User: The target is the tRNA threonylcarbamoyladenosine biosynthesis protein TsaE, from Pseudomonadota.

Target sequence: MHQRRQMEYRIHLSDEAQMCALGEAFALELEPGAVVLLKGDLGSGKTTFAGSVIRGLGCASPVVSPTYTLVEEYITITHLVCHFDLYRLNDPNELEGLGIRDRCDGKRVLLIEWPENGAGALPQAHWEVQIDYADLGRTVCIQGGRPAKAIEAFIAS

Starting minibinder: MSEATRRALRFLEAMETEDDPNEGRRILAELNEHVREEGSEALEEIRDEYVARMVAFLKRYNARRQ

Model: All structures and outcomes here are computed predictions, judged at the interface, rather than measurements.

User: The first round makes binder replacements A29T, D48R and L58E. A29 has no steady contact, D48 forms a salt bridge with target K149, and L58 rests against target E24. What happens?

Model: Predicted binding is greatly reduced, with no reliable pose. R48 and E58 would each face a like charge, so repulsion is plausible.

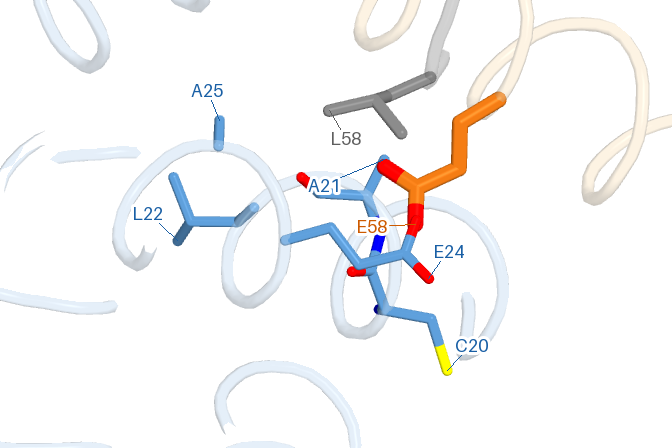
L58E overlaid on the earlier pose near target E24, with old side chains gray, new ones orange and target residues blue. In every panel, a dashed line is a polar contact in that particular model; the text goes by what most predictions agree on, which may be fewer bonds.

User: What about E33D, L58S and Q66M? E33 grazes target I77, L58 meets target E24, and Q66 lies against target A17.

Model: This scores far below the incumbent, the best design so far, and its placement is uncertain. Serine may be too small and polar to replace leucine's packing.

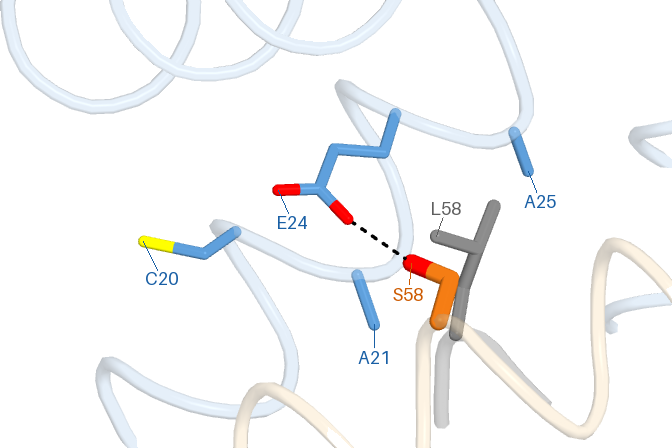
L58S near target A21, E24 and A25.

User: And D48Y, M54W and K59W? D48 pairs with target K149, M54 touches target L28, and K59 hydrogen-bonds to target S157 and the F154 backbone.

Model: Predicted binding is sharply reduced, and no dependable pose emerges. Losing both charged anchors while adding bulky rings probably spoils the fit.

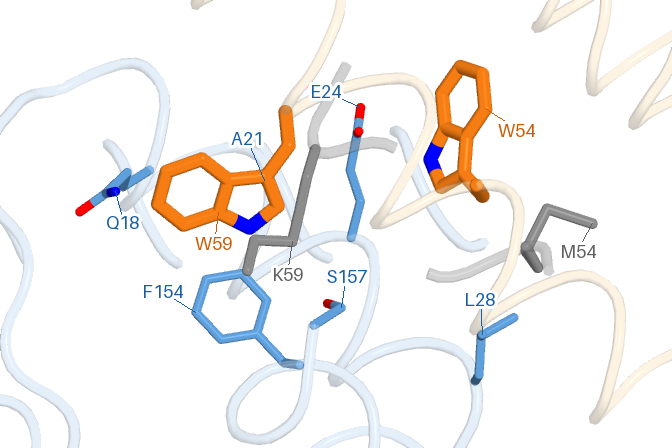
K59W and M54W overlaid near target L28, F154 and S157.

User: Next come V55I, K59Q and Q66M. V55 nestles among target A25, A150, A153 and F154, K59 bonds to target F154 and S157, and Q66 meets target A17.

Model: The variant falls far below the incumbent, without a credible pose. Isoleucine may crowd valine's pocket, and glutamine may miss lysine's hydrogen bonds.

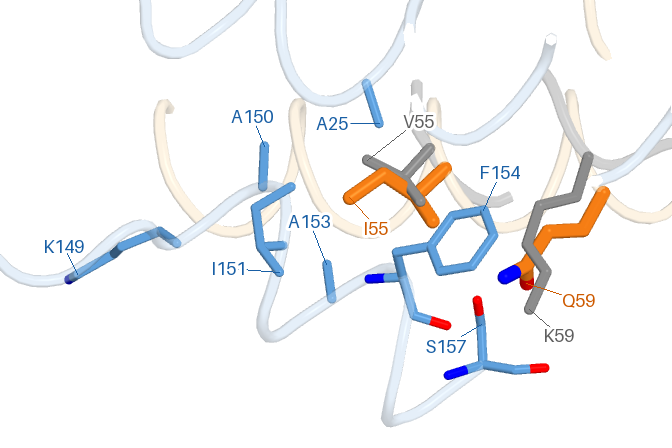
V55I and K59Q overlaid near target A150, F154 and S157.

User: How do R36V, K59Q and N62V fare? R36 touches target I77, K59 holds target F154 and S157, and N62 covers target A17, C20 and A21 while hydrogen-bonding to E24.

Model: Predicted binding is heavily reduced, and the docking is unresolved. Valine's side chain cannot hydrogen-bond to target E24, which may contribute.

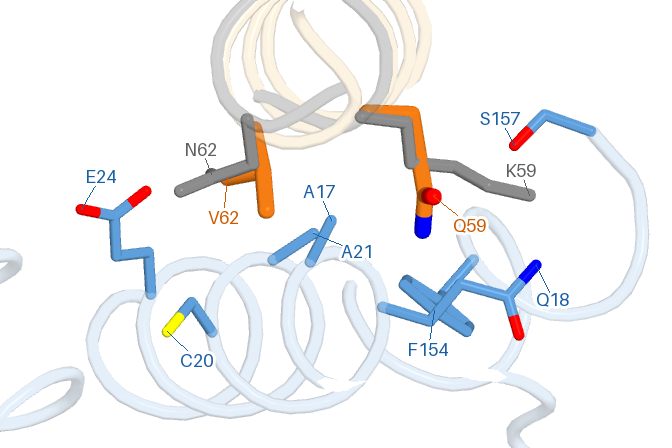
N62V and K59Q overlaid near target E24, F154 and S157.

User: What of R25Y, R36Y and L58P? R25 forms a salt bridge with target E24, R36 leans on target I77, and L58 on target E24.

Model: They score far below the incumbent, with no trustworthy pose. Tyrosine forfeits the salt bridge, and proline likely disrupts the binder's third helix.

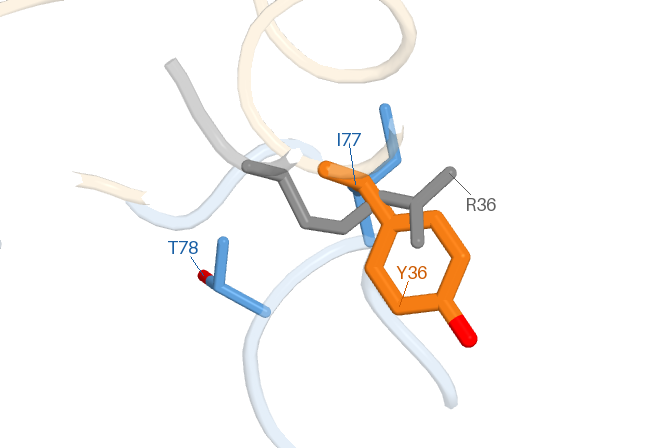
R36Y near target I77 and T78.

User: Now R36K, E49A and N62H. R36 touches target I77, E49 has no steady partner, and N62 sits over target A17, C20 and A21, bonded to E24.

Model: Predicted binding is greatly improved, and all three carry forward. H62 keeps asparagine's contacts and also packs against target E24, while K36 and A49 make no lasting contact. Binder R25 gains a hydrogen bond to the target G56 backbone, and Q66 one to target D15. Histidine's polar ring plausibly covers more surface while preserving the bond, though its effect is not isolated.

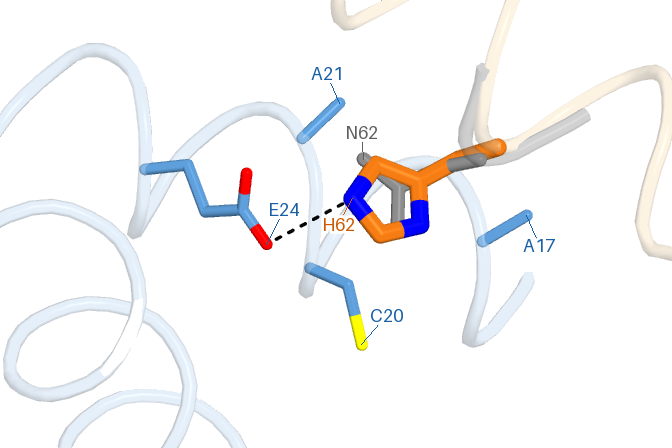
N62H beside target A17, C20, A21 and E24.

User: Then A52L, V55Q and L58Q? A52 brushes target A153, V55 fills the pocket beside it, and L58 meets target E24.

Model: This lands far below the new incumbent, with no settled pose. Polar glutamine probably suits the nonpolar pocket poorly.

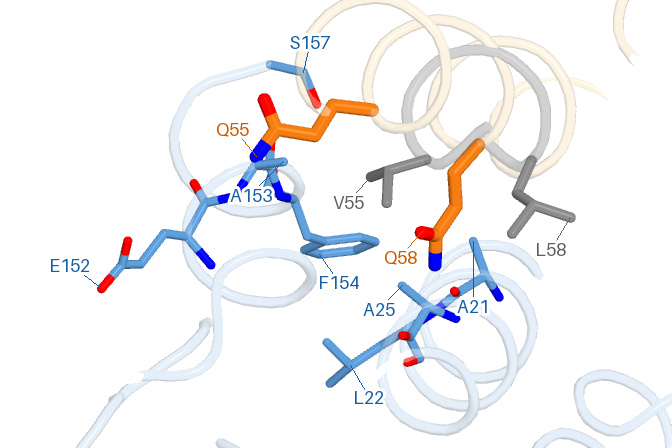
V55Q and L58Q overlaid near target A25, A153 and F154.

User: Consider R25F, R47Q and L58F. R25 bonds to target E24 and the R55 and G56 backbone, R47 grazes target L28, and L58 touches target E24.

Model: Predicted binding is reduced. F58 spreads across target A21, E24, A25 and L28, but F25 only skims E24 and Q47 loses contact. The added packing apparently fails to repay arginine's lost bonds.

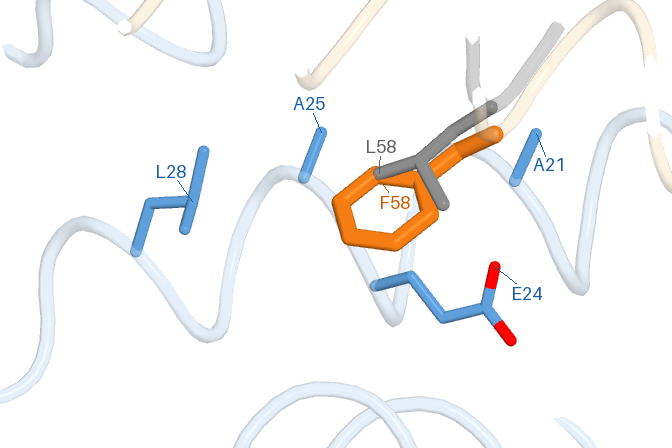
L58F beside target A21, E24, A25 and L28.

User: What about L9F, F11M and V55L? The first two, in the binder's first helix, lack steady contacts; V55 occupies the pocket by target F154.

Model: The design scores far below the incumbent and docks differently. L55 touches only target A150, suggesting that leucine fits the pocket badly, though the other replacements could alter the binder's fold.

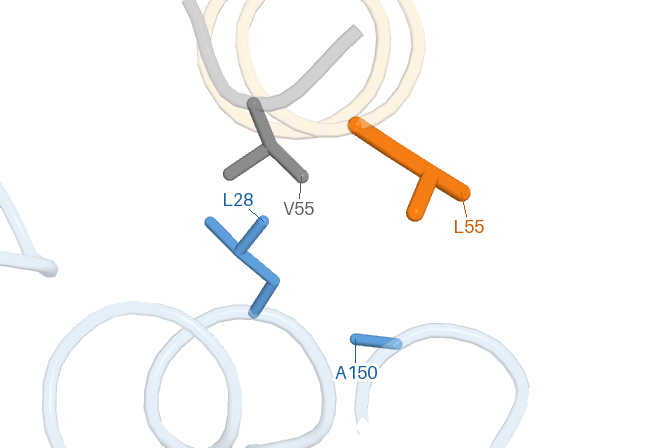
V55L near target L28 and A150, with the old binder overlaid on the new pose.

User: And R25P, L28P and D48N? R25 bonds to target E24, R55 and G56, binder L28 brushes target L28, and D48 pairs with target K149.

Model: Predicted binding is greatly reduced, leaving no convincing pose. Both salt bridges are forfeited, and two prolines probably break the second helix.

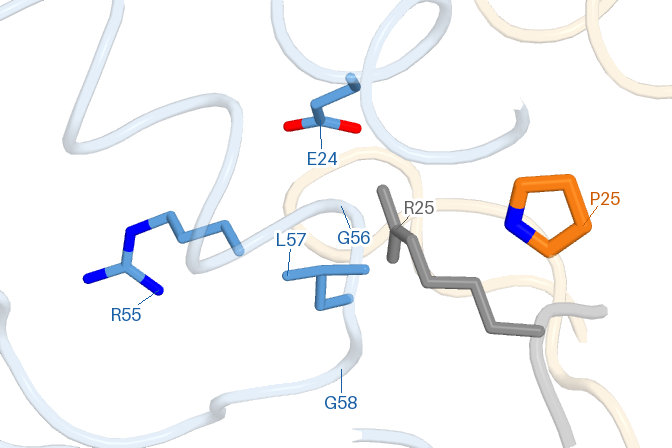
R25P overlaid near target E24, R55 and G56.

User: How about R25E, R26E and M54V? R25 pairs with target E24, R26 rests on target I77, and M54 on target L28.

Model: These score well below the incumbent, a large loss. E25 turns to target L57 and hydrogen-bonds to T78, E26 hardly reaches target I77, and V54 retains target L28. Charge reversal likely drives position 25 away from target E24.

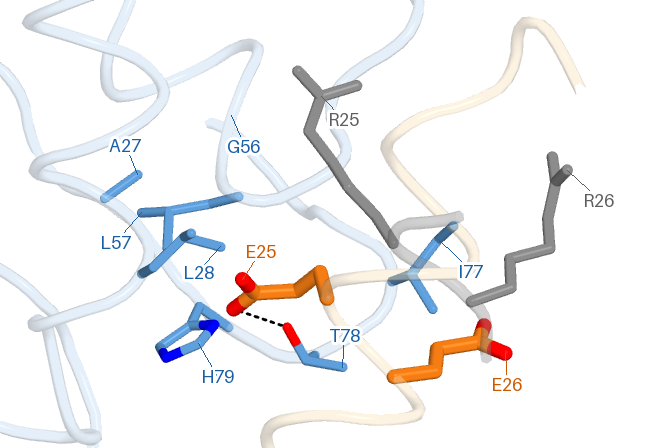
R25E and R26E near target L57, I77 and T78.

User: Next are N22Q, R47Y and H62K. N22 skims target G58, A60 and I77, R47 skims target L28, and H62 covers target A17, C20, A21 and E24.

Model: Predicted binding is sharply reduced, with the placement in doubt. Lysine could pair with target E24 but may lack histidine's compact fit.

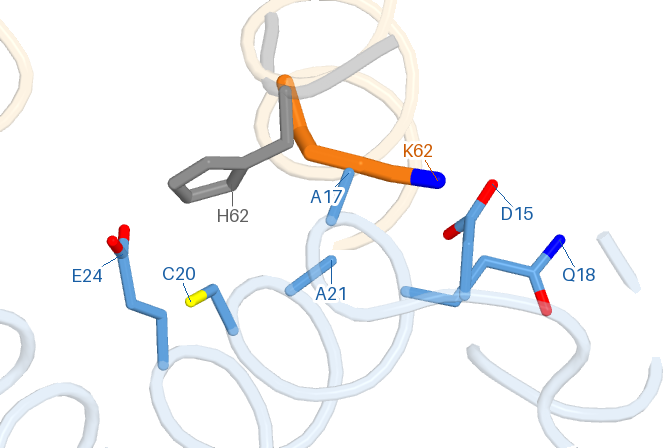
H62K near target A17, C20, A21 and E24.

User: What do R25A, L58E and Q66N do? R25 and L58 both contact target E24, and Q66 hydrogen-bonds to target D15.

Model: They put the design far below the incumbent, with no reliable pose. Swapping a positive neighbor of target E24 for a negative one is probably costly.

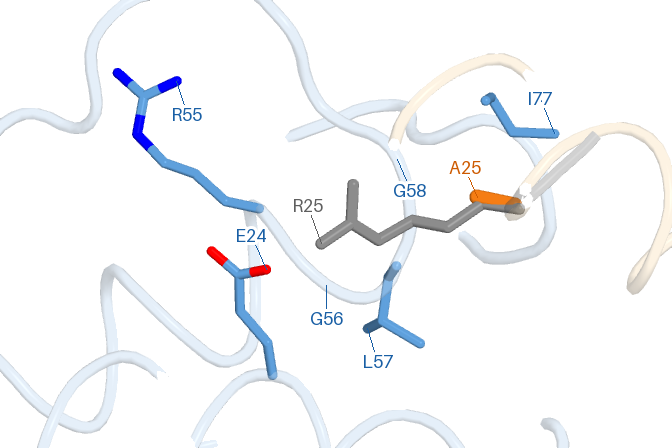
R25A overlaid near target E24, R55 and G56.

User: And V51L, A52W and H62R? V51 touches target A150, A52 grazes target A153, and H62 packs and bonds at target E24.

Model: Predicted binding is reduced. L51 adds target L28 and K149, and W52 lies on target A153 and A156. R62 forms a salt bridge with target E24 but approaches positive target R55, while binder R25 loses its own bridge and Q66 its bond to target D15. The arginines may compete for one partner.

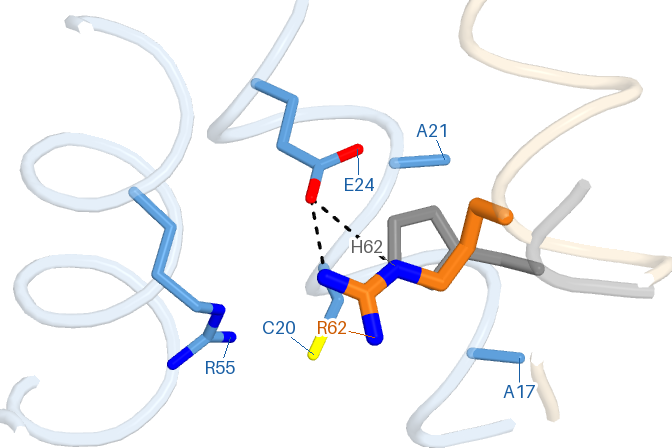
H62R near target C20, A21, E24 and R55.

User: Now R47H, L58Q and Q66R. R47 brushes target L28, L58 meets target E24, and Q66 bonds to target D15.

Model: The variant scores far below the incumbent and lacks a dependable pose. Position 58 may need a nonpolar side chain, though its neighbors in this round could share the blame.

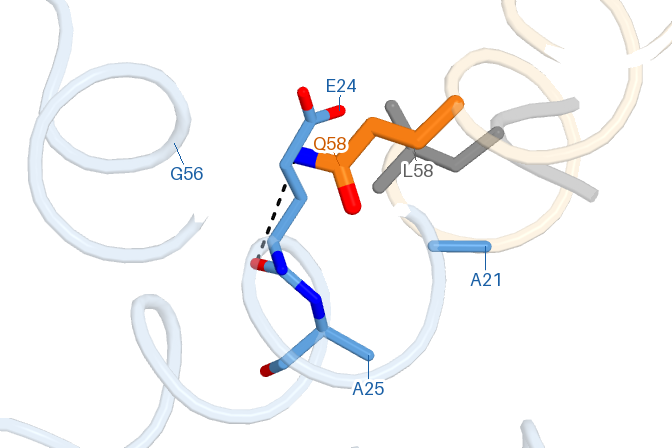
L58Q near target A21, E24 and A25.

User: What about M15F and E16D, in a binder loop, with L43V in the third helix? None steadily touches the target.

Model: Predicted binding is improved, and all three join the incumbent. The new residues also stay off the target, so contacts do not explain the gain.

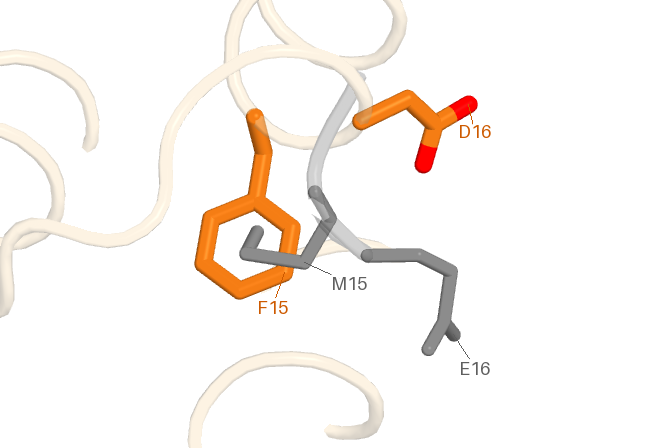
M15F and E16D, with the old binder overlaid and no target residue close enough to draw.

User: Then L28E, D48Y and V55F? Binder L28 packs against target L28, D48 against target K149, and V55 in the pocket by target F154.

Model: This scores far below the incumbent, its pose undetermined. Phenylalanine likely overfills the pocket, while glutamate puts charge against a leucine.

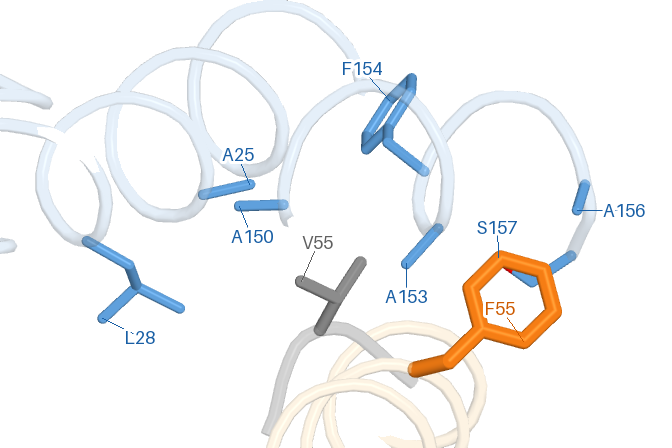
V55F overlaid near target A25, A150, A153 and F154.

User: How do T5V, Y50F and M54F fare? T5 and Y50 lack steady contacts, and M54 touches target L28.

Model: Predicted binding is improved, so all three are kept. F54 stays on target L28, while V5 and F50 remain off the interface. Binder R25 gains a hydrogen bond to the target R55 backbone, and N22 stops packing on target I77. The ring may cover the leucine better, but no single replacement can be credited.

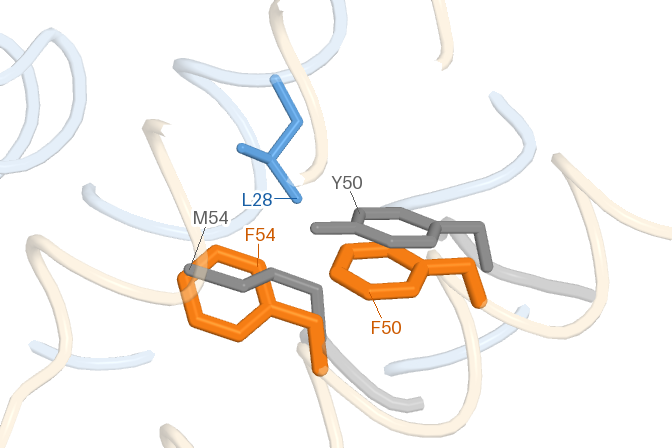
M54F and Y50F near target L28.

User: Which design is best overall, and what does this target want?

Model: The best carries T5V, M15F, E16D, R36K, L43V, E49A, Y50F, M54F and N62H, and scores far above the start, with a confidently predicted interface.

Final sequence: MSEAVRRALRFLEAFDTEDDPNEGRRILAELNEHVKEEGSEAVEEIRDAFVARFVAFLKRYHARRQ

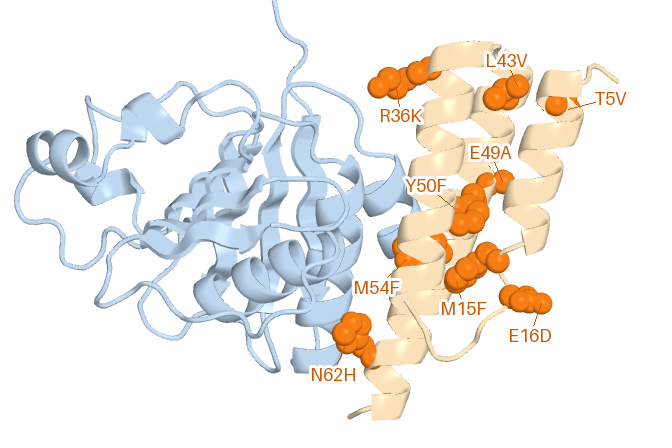
The final complex, target pale blue and binder pale orange, with side chains that differ from the start as orange spheres.

Replacements always come in threes, so individual preferences are inferred. The predictions favor a nonpolar center: compact V55 among target A25, A150, A153 and F154, V51 on target A150, L58 against target E24, and binder L28 and F54 on target L28.

Around it they favor matched polar partners: R25 with target E24 and the R55 and G56 backbone, H62 with target E24, D48 with target K149, K59 with target F154 and S157, and Q66 with target D15.

They disfavor larger or polar residues at binder position 55, polar ones at 58, long positive ones at 62, helical prolines, and giving up the charges at 25, 48 or 59 for extra bulk.